# An antibody Fv against a pyridoxamine 5'-phosphate oxidase family protein

An arginine on a helix of the target, a pyridoxamine 5'-phosphate oxidase family protein, marked this site: the starting antibody met it with aromatic rings from both chains and a light-chain aspartate. All structures and binding effects described here were calculated, and would have to be checked by experiment.

Target sequence: MAFDDSALLAYMRSQRLGVVASVGPHGEPQAALVGIAVSPNCEVIFDTGVRGRKHANLLKDPRVAVVLQGPGEQTLQLQGTAHWLAPDDAGTDELRSVYFAVWPDGRERAASGKLAHWCVSPRWARYSDFDQGPLIREFRWPAVS

Starting design: VH: QVQLQESGPGLVKPSETLSLTCTVSGFSIFFYAWHWVRQAPGKGLEWLGVIYPEGKTEYNTPFTSRLTISVDTSKNQFSLKLSSVTAADTAVYYCARALDFALKHWGQGTLVTVSS VL: EIVLTQSPDFQSVTPKEKVTITCRASQSVSKFLHWYQQKPDQSPKLLIKHASTLMSGIPSRFSGSGSGTDFTLTINSLEAEDAATYYCQQDNSYPLTFGQGTKLEIK

Predicted structure:
Amino acid sequence: MAFDDSALLAYMRSQRLGVVASVGPHGEPQAALVGIAVSPNCEVIFDTGVRGRKHANLLKDPRVAVVLQGPGEQTLQLQGTAHWLAPDDAGTDELRSVYFAVWPDGRERAASGKLAHWCVSPRWARYSDFDQGPLIREFRWPAVS
Amino acid sequence: QVQLQESGPGLVKPSETLSLTCTVSGFSIFFYAWHWVRQAPGKGLEWLGVIYPEGKTEYNTPFTSRLTISVDTSKNQFSLKLSSVTAADTAVYYCARALDFALKHWGQGTLVTVSS
Amino acid sequence: EIVLTQSPDFQSVTPKEKVTITCRASQSVSKFLHWYQQKPDQSPKLLIKHASTLMSGIPSRFSGSGSGTDFTLTINSLEAEDAATYYCQQDNSYPLTFGQGTKLEIK
Repeated sequence: MAFDDSALLAYMRSQRLGVVASVGPHGEPQAALVGIAVSPNCEVIFDTGVRGRKHANLLKDPRVAVVLQGPGEQTLQLQGTAHWLAPDDAGTDELRSVYFAVWPDGRERAASGKLAHWCVSPRWARYSDFDQGPLIREFRWPAVS
Repeated sequence: QVQLQESGPGLVKPSETLSLTCTVSGFSIFFYAWHWVRQAPGKGLEWLGVIYPEGKTEYNTPFTSRLTISVDTSKNQFSLKLSSVTAADTAVYYCARALDFALKHWGQGTLVTVSS
Repeated sequence: EIVLTQSPDFQSVTPKEKVTITCRASQSVSKFLHWYQQKPDQSPKLLIKHASTLMSGIPSRFSGSGSGTDFTLTINSLEAEDAATYYCQQDNSYPLTFGQGTKLEIK
């Protein structure tokens, strides 16, 4: 019971990369390694090409799994839904700013119109740490009406 | 809402170090990029630098040897140190938060005078 | 370093008239140009981001246009409270730079 919500956020923010899994057009799993940023509410933000498979998948089916790995034998599994962060929507400014604070060199590519930013709102997560003996902790977020 | 407040000595002697702190409320500094901008009396705005989460900085070219921007996440503060000051460094100093790279939130500014 | 040149440096304007302020960049800044208003003894206030996006709470009489090297801030039907100095600023590349400012007075 030593790994709490603030420890979860600190762990997630220590990671610069994550594996994002999405649902393909025929229900098949598809995954890719992406650069990430994490919001104060444990939301995972990443970019992807607008012509890429991740973008197309998420437009049709917003269900997402995320895996963060390391350092050592630490892992996080996270499930949630993805939301497109449209740049002309003022409601997305805060979350896009969180991403650009971690990845400032991505702003030129975003301006080209070739990239989209997505935010994964978590619903469930599991943290595992085997470096210190098995520590497993689950987290849940309430459904949004 | 979000508030930024500059603090520090209003008078600094030539050749000494100008040291300012920006205290942030309403946001955690750990998630955003933070800027320093100054304005000499009667003059325009001059960007000094930015600090990102994890401590990465960018400084305006004339200041790269004299300027240090740092964060103290435990106090939700970020700071500016400008060494070897001269009268040309007399200005109002502003801290600011970037939102989508634009400087949306500003402190009220603090005048620092460099004089013997 | 990208130099931003504003025009005019100063303008005295009758209330309710249309005011146009220009900002020219020494090289392309795409849409990464912002406009700020600064009243005496106050901090700058962001009016417009990314050339044309009006910030929440800014009166609709303000508008911005342009891309690349040539940008315009327009005030339709100037109000007395619009007396201020206006700055453009680019964030296309480091270092971030500001225009020299345009001071508006009301006659």

That arginine was target Arg107. Elsewhere, the heavy-chain loops covered the helical stretch from target Asp93 to Ala101 and reached target Arg13. Residues are numbered sequentially along each chain.

## Trial 1: light K49H

Light Lys49, a framework residue, formed a salt bridge with target Asp93 while lying near the like-charged target Arg96. With histidine there, the design was predicted to bind much more weakly. No reliable pose emerged, but a shorter, mostly neutral histidine probably could not sustain the bridge.

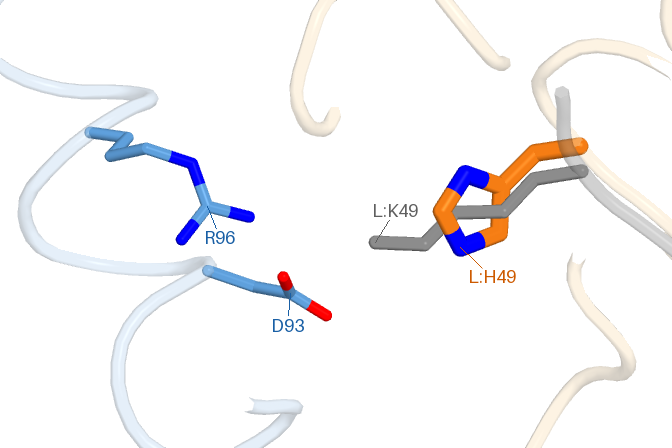
Light K49H is shown with the old side chain in gray, the new one in orange, and target Asp93 and Arg96 in blue. Each close-up shows one of several predicted models, with close polar atoms joined by dashes; only those that persist from model to model count as bonds in the text.

## Trial 2: light N92D

Light Asn92 in CDR-L3 only grazed target Arg107 and Glu108. Mutation to aspartate left predicted affinity about the same and was not kept. The aspartate merely brushed target Arg107, apparently too peripheral for its charge to help.

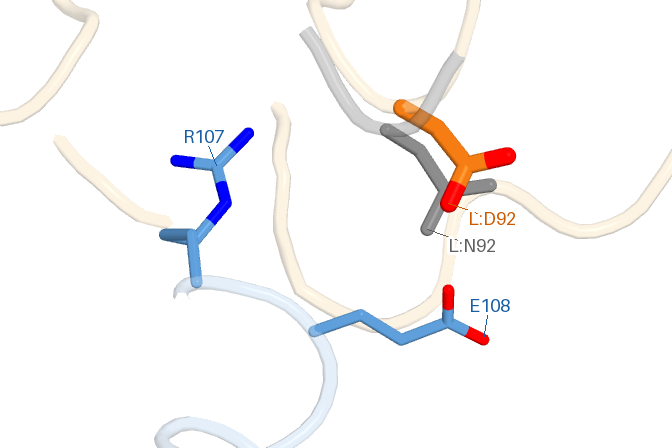
Light N92D is shown with target Arg107 and Glu108.

## Trial 3: heavy F30S

Heavy Phe30 in CDR-H1 rested against target Arg13 and made a backbone hydrogen bond to it. The serine variant outperformed the start in silico and became the working design. The backbone bond survived, while the ring's packing disappeared, as did heavy Phe31's contact with target Leu9. These losses did not explain the gain, though a small polar residue may have suited this edge of the interface.

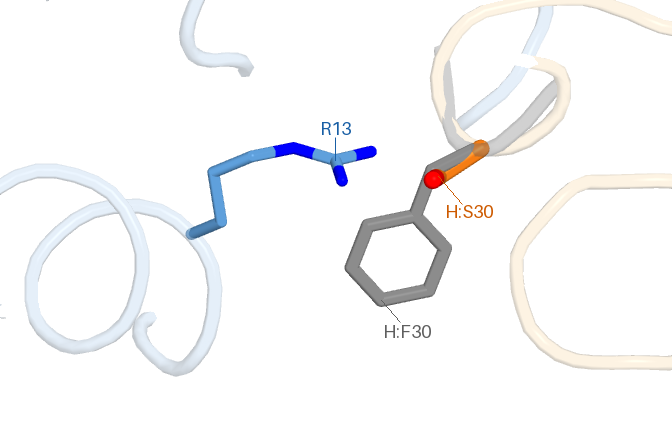
Heavy F30S appears beside target Arg13.

## Trial 4: heavy L99P

Heavy Leu99 in CDR-H3 lay against target Asp93 and Glu94. Proline brought a large predicted loss, and the complex could not be modelled with confidence. Proline restricts the backbone and lacks an amide hydrogen, so it may have distorted the loop.

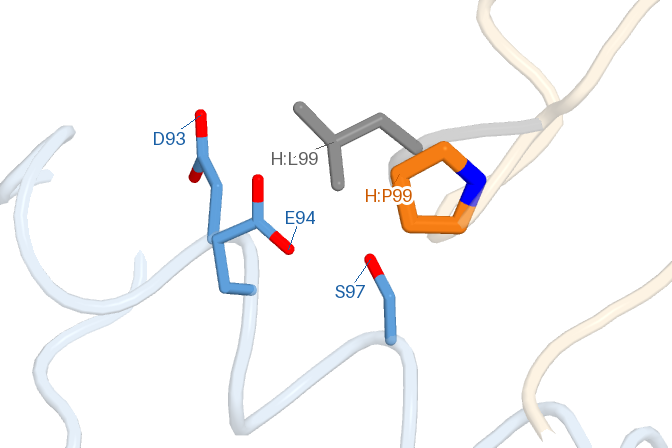
Heavy L99P is laid onto the earlier design's pose, with target Asp93, Glu94 and Ser97.

## Trial 5: heavy Y32W

Heavy Tyr32 in CDR-H1 hydrogen-bonded to target Glu94 and packed against target Ser97 and Val98. Predicted affinity decreased with tryptophan. The variant's placement was uncertain, but the larger ring, lacking a hydroxyl, probably could not reproduce tyrosine's bonding and fit.

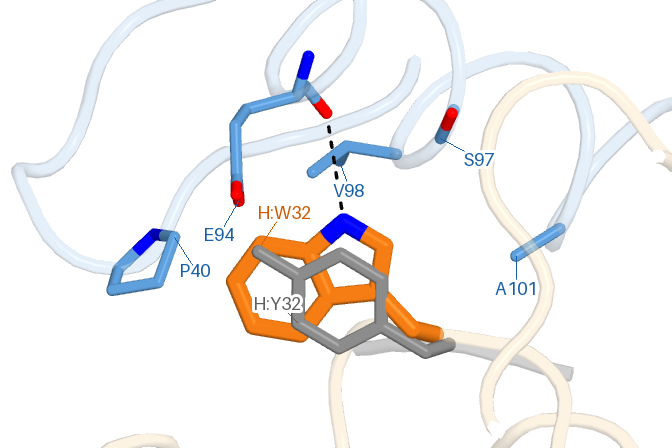
Heavy Y32W is drawn among target Pro40, Glu94, Ser97, Val98 and Ala101.

## Trial 6: heavy D100Y

Heavy Asp100 in CDR-H3 made a salt bridge with target Arg96 and a backbone hydrogen bond to target Ser97, close to the like charge of target Asp93. Tyrosine was predicted to be severely damaging and gave no dependable pose. Losing the bridge and adding bulk likely outweighed any relief from repulsion.

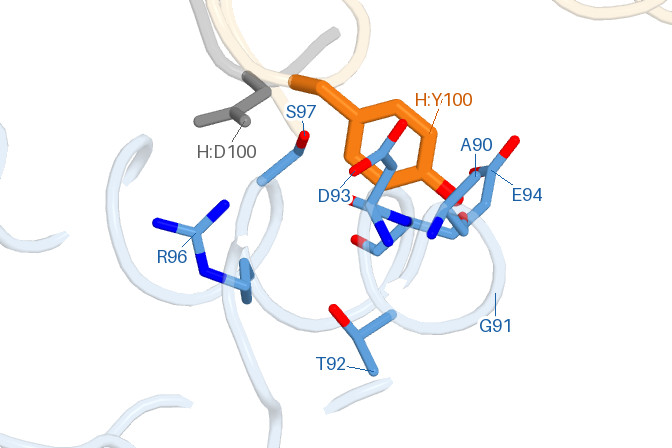
Heavy D100Y is overlaid on the earlier design's pose, near target Asp93, Arg96 and Ser97.

## Trial 7: heavy A33Y

Heavy Ala33 in CDR-H1 just reached target Ala101. The tyrosine variant underperformed the working design in silico by a wide margin. No convincing binding geometry was found, perhaps because the space could not hold an aromatic ring.

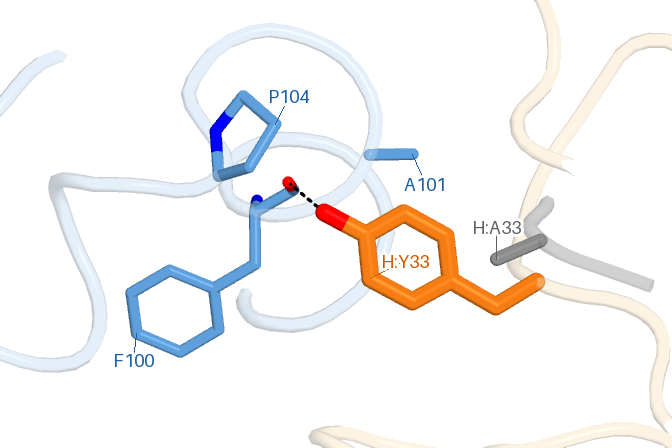
Heavy A33Y is shown with target Phe100, Ala101 and Pro104.

## Trial 8: heavy F27I

In the working design, heavy Phe27 of CDR-H1 made only glancing contact with target Glu94. The isoleucine variant was predicted to bind more tightly, and the mutation was carried forward with heavy F30S. Isoleucine touched target Glu94 just as faintly, so the contacts offered no explanation. Removing the ring may have let the loop settle better.

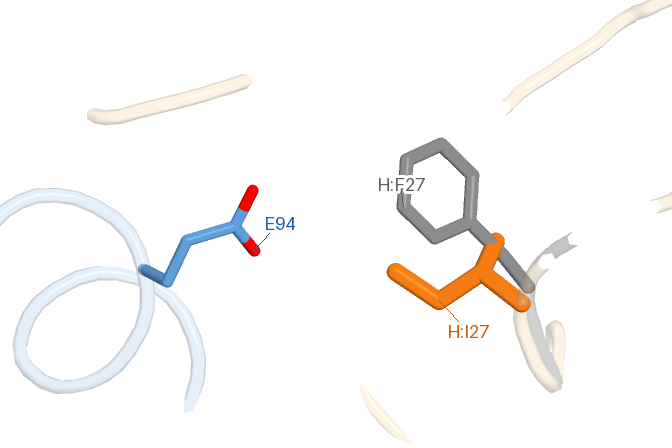
Heavy F27I appears with target Glu94.

## Trial 9: heavy A33V

Heavy Ala33, still in marginal contact with target Ala101, was changed to valine. Predicted affinity increased sharply, and the mutation joined the working design. Valine packed against target Ala101, and heavy Ser30 gained a further hydrogen bond to target Arg13. A compact hydrophobic branch seemed to fill a gap that alanine left open and tyrosine overfilled.

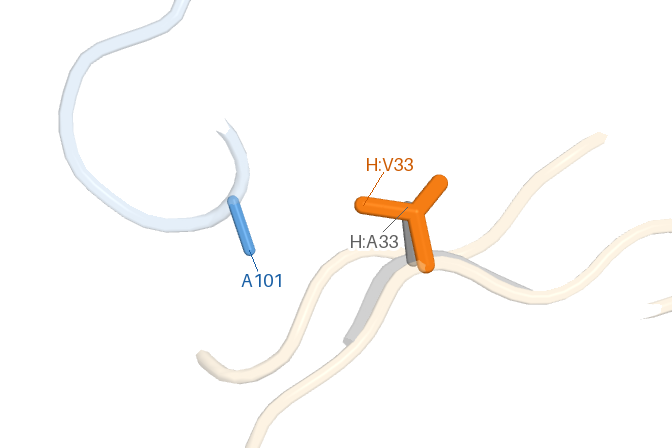
Heavy A33V is drawn with target Ala101.

## Trial 10: light K49Y

Tyrosine replaced light Lys49, the salt-bridge partner of target Asp93. The result was a predicted loss. The ring only skimmed target Ala90, and heavy Lys104 paired with target Asp93 instead. Heavy Asp100 no longer sat near that acid, but light Phe32 lost its packing with target Glu108, and light His50 its hydrogen bond to target Arg107. The substitute bridge apparently could not make up for the lost light-chain contacts.

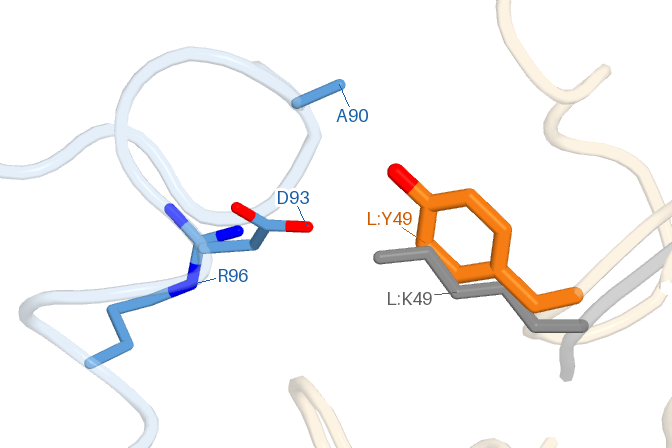
Light K49Y is shown with target Ala90, Asp93 and Arg96.

## Trial 11: light K49E

Glutamate reversed the charge of light Lys49, which had paired with target Asp93 near target Arg96. This variant was predicted to bind far more weakly. Glutamate found no lasting partner, and light His50 lost its bond to target Arg107, although target Asp93 again paired with heavy Lys104 and was clear of heavy Asp100. Together, the substitutions suggested that matching target Asp93 mattered more here than avoiding target Arg96.

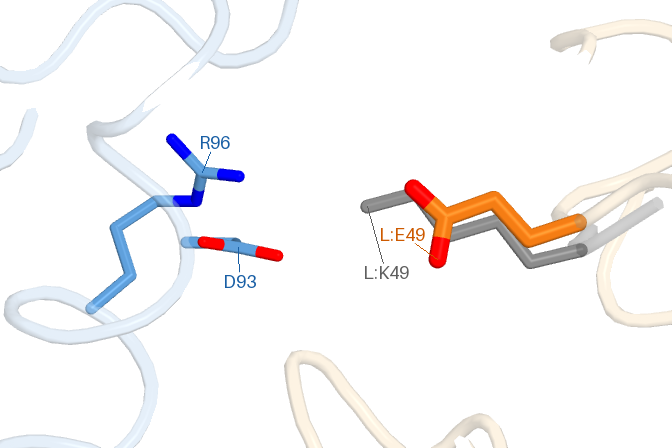
Light K49E appears with target Asp93 and Arg96.

## Trial 12: heavy I27A

Heavy Ile27, by now without a persistent target contact, was shortened to alanine. The mutation was predicted to be tolerated, with essentially no change, and the working design kept isoleucine. Alanine also stayed out of steady contact, suggesting that the earlier predicted gain came from removing phenylalanine.

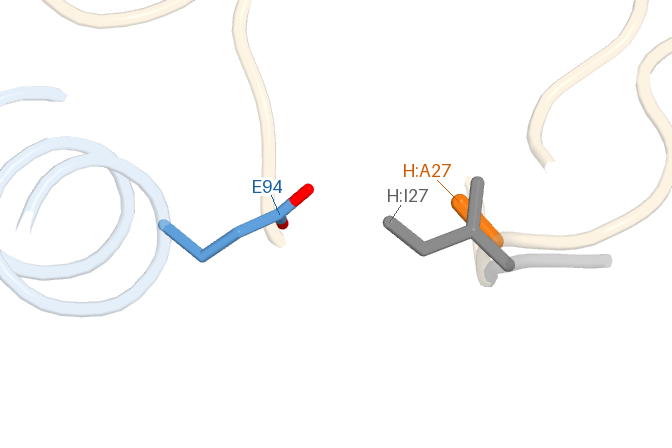
Heavy I27A is drawn with target Glu94.

## Trial 13: heavy Y32S

Serine took the place of heavy Tyr32, which bonded to target Glu94 and covered target Ser97 and Val98. The variant underperformed in silico. Serine held no stable contact, and heavy Ser30 lost its added bond to target Arg13, though heavy Phe101 gained packing against target Pro104. A hydroxyl on so short a side chain presumably could not reach target Glu94.

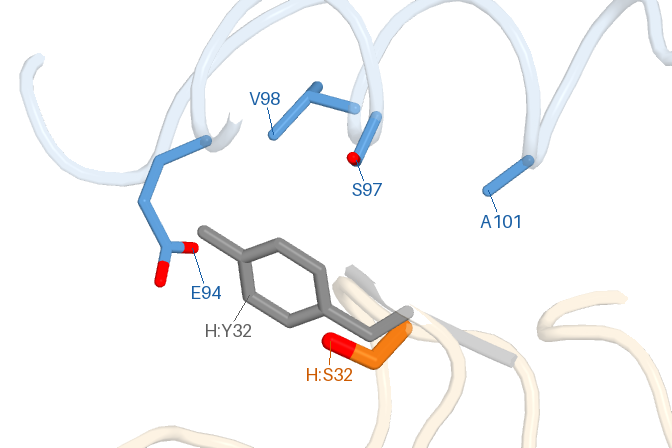
Heavy Y32S is shown among target Glu94, Ser97, Val98 and Ala101.

## Trial 14: heavy R97N

Heavy Arg97 in CDR-H3 formed a salt bridge with target Glu94. With asparagine, predicted affinity decreased steeply. The new residue made no consistent contact, and its surroundings shifted. Heavy Tyr32 and light Lys49 gained packing, while contacts were lost between heavy Ser30 and target Arg13, heavy Leu99 and target Asp93, and light Phe32 and target Glu108. The bridge probably helped hold the wider interface in register.

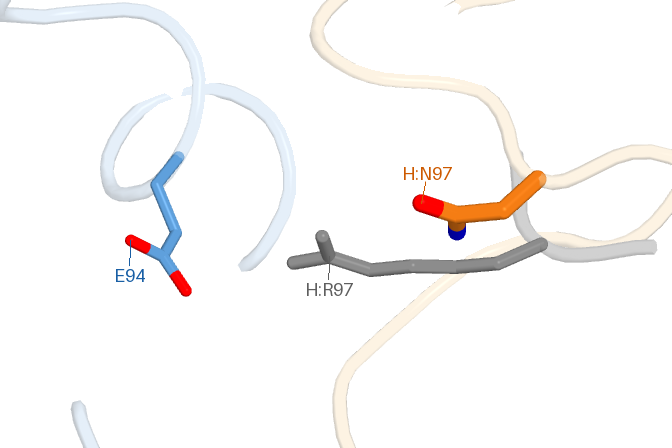
Heavy R97N appears beside target Glu94.

## Trial 15: heavy Y32T

Heavy Tyr32, in contact with target Glu94, Ser97 and Val98, was mutated to threonine. A large predicted loss followed. Threonine kept only the packing against target Ser97, and heavy Ser30 lost its added bond to target Arg13. Insufficient reach was again the likely cause, though the contacts did not show why threonine fared worse than serine.

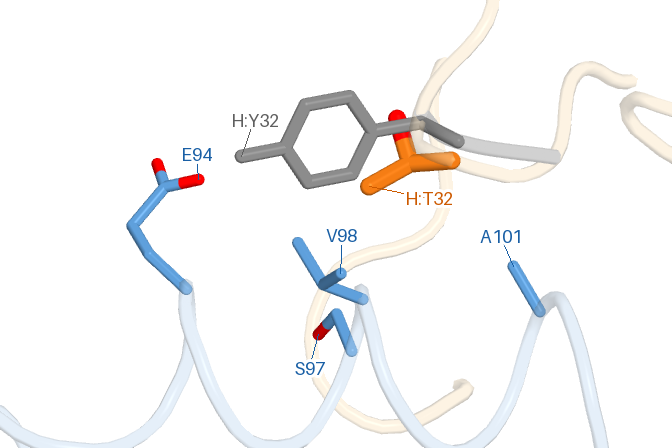
Heavy Y32T is drawn with target Glu94, Ser97, Val98 and Ala101.

## Trial 16: heavy Y32K

Lysine put a positive charge where heavy Tyr32 had bonded to target Glu94 and lain against target Ser97 and Val98. It was predicted to be highly damaging. No trustworthy pose resulted, and a flexible charged chain was probably a poor substitute for the ring, even beside an acid.

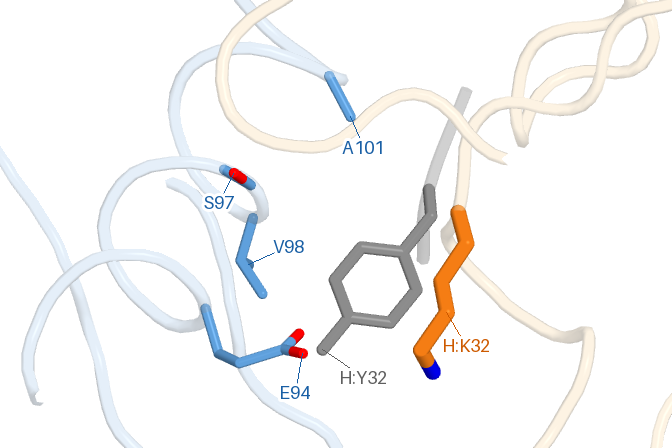
Heavy Y32K is shown with target Glu94, Ser97, Val98 and Ala101.

## Heavy F27I, F30S and A33V together

The best design carried these three CDR-H1 mutations and was predicted to bind much more tightly than the start, through a confidently modelled interface.

Final design: VH: QVQLQESGPGLVKPSETLSLTCTVSGISISFYVWHWVRQAPGKGLEWLGVIYPEGKTEYNTPFTSRLTISVDTSKNQFSLKLSSVTAADTAVYYCARALDFALKHWGQGTLVTVSS VL: EIVLTQSPDFQSVTPKEKVTITCRASQSVSKFLHWYQQKPDQSPKLLIKHASTLMSGIPSRFSGSGSGTDFTLTINSLEAEDAATYYCQQDNSYPLTFGQGTKLEIK

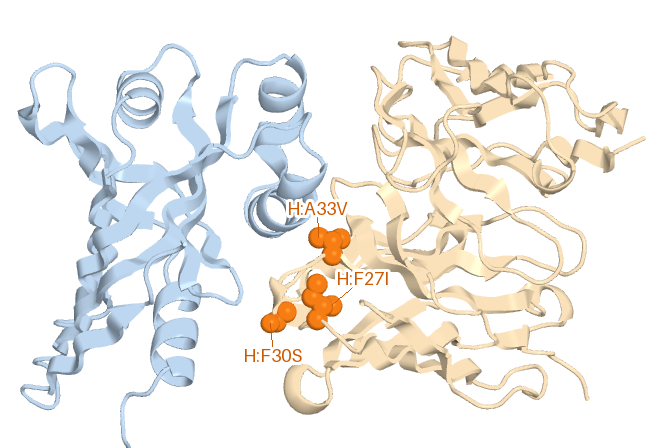
The final complex is shown with the target in pale blue, the binder in pale orange, and side chains that differ from the start as orange spheres.

## What this target wants from a binder

The predictions favored complementary charges along the target's helix: light Lys49 for target Asp93, heavy Arg97 for target Glu94, and heavy Asp100 for target Arg96. Alongside these, they preferred leucine to proline at heavy 99, and tyrosine, with both ring and hydroxyl, to every alternative tried at heavy 32. The rest of CDR-H1 did best with a compact hydrophobic valine at heavy 33, a small serine at heavy 30 and a nonaromatic residue at heavy 27.

In the final model, heavy Phe101 and light Phe32, His50 and Asp91 surrounded target Arg107. Heavy Phe31 lay against target Arg13, Ser39 and Pro40, and heavy Tyr52 and Pro53 against target Ala101. None of these binder positions was varied, so their preferences remained untested.

The predictions argued against removing or reversing the paired charges, replacing heavy Tyr32, putting proline at heavy 99, or crowding target Ala101 with a ring at heavy 33.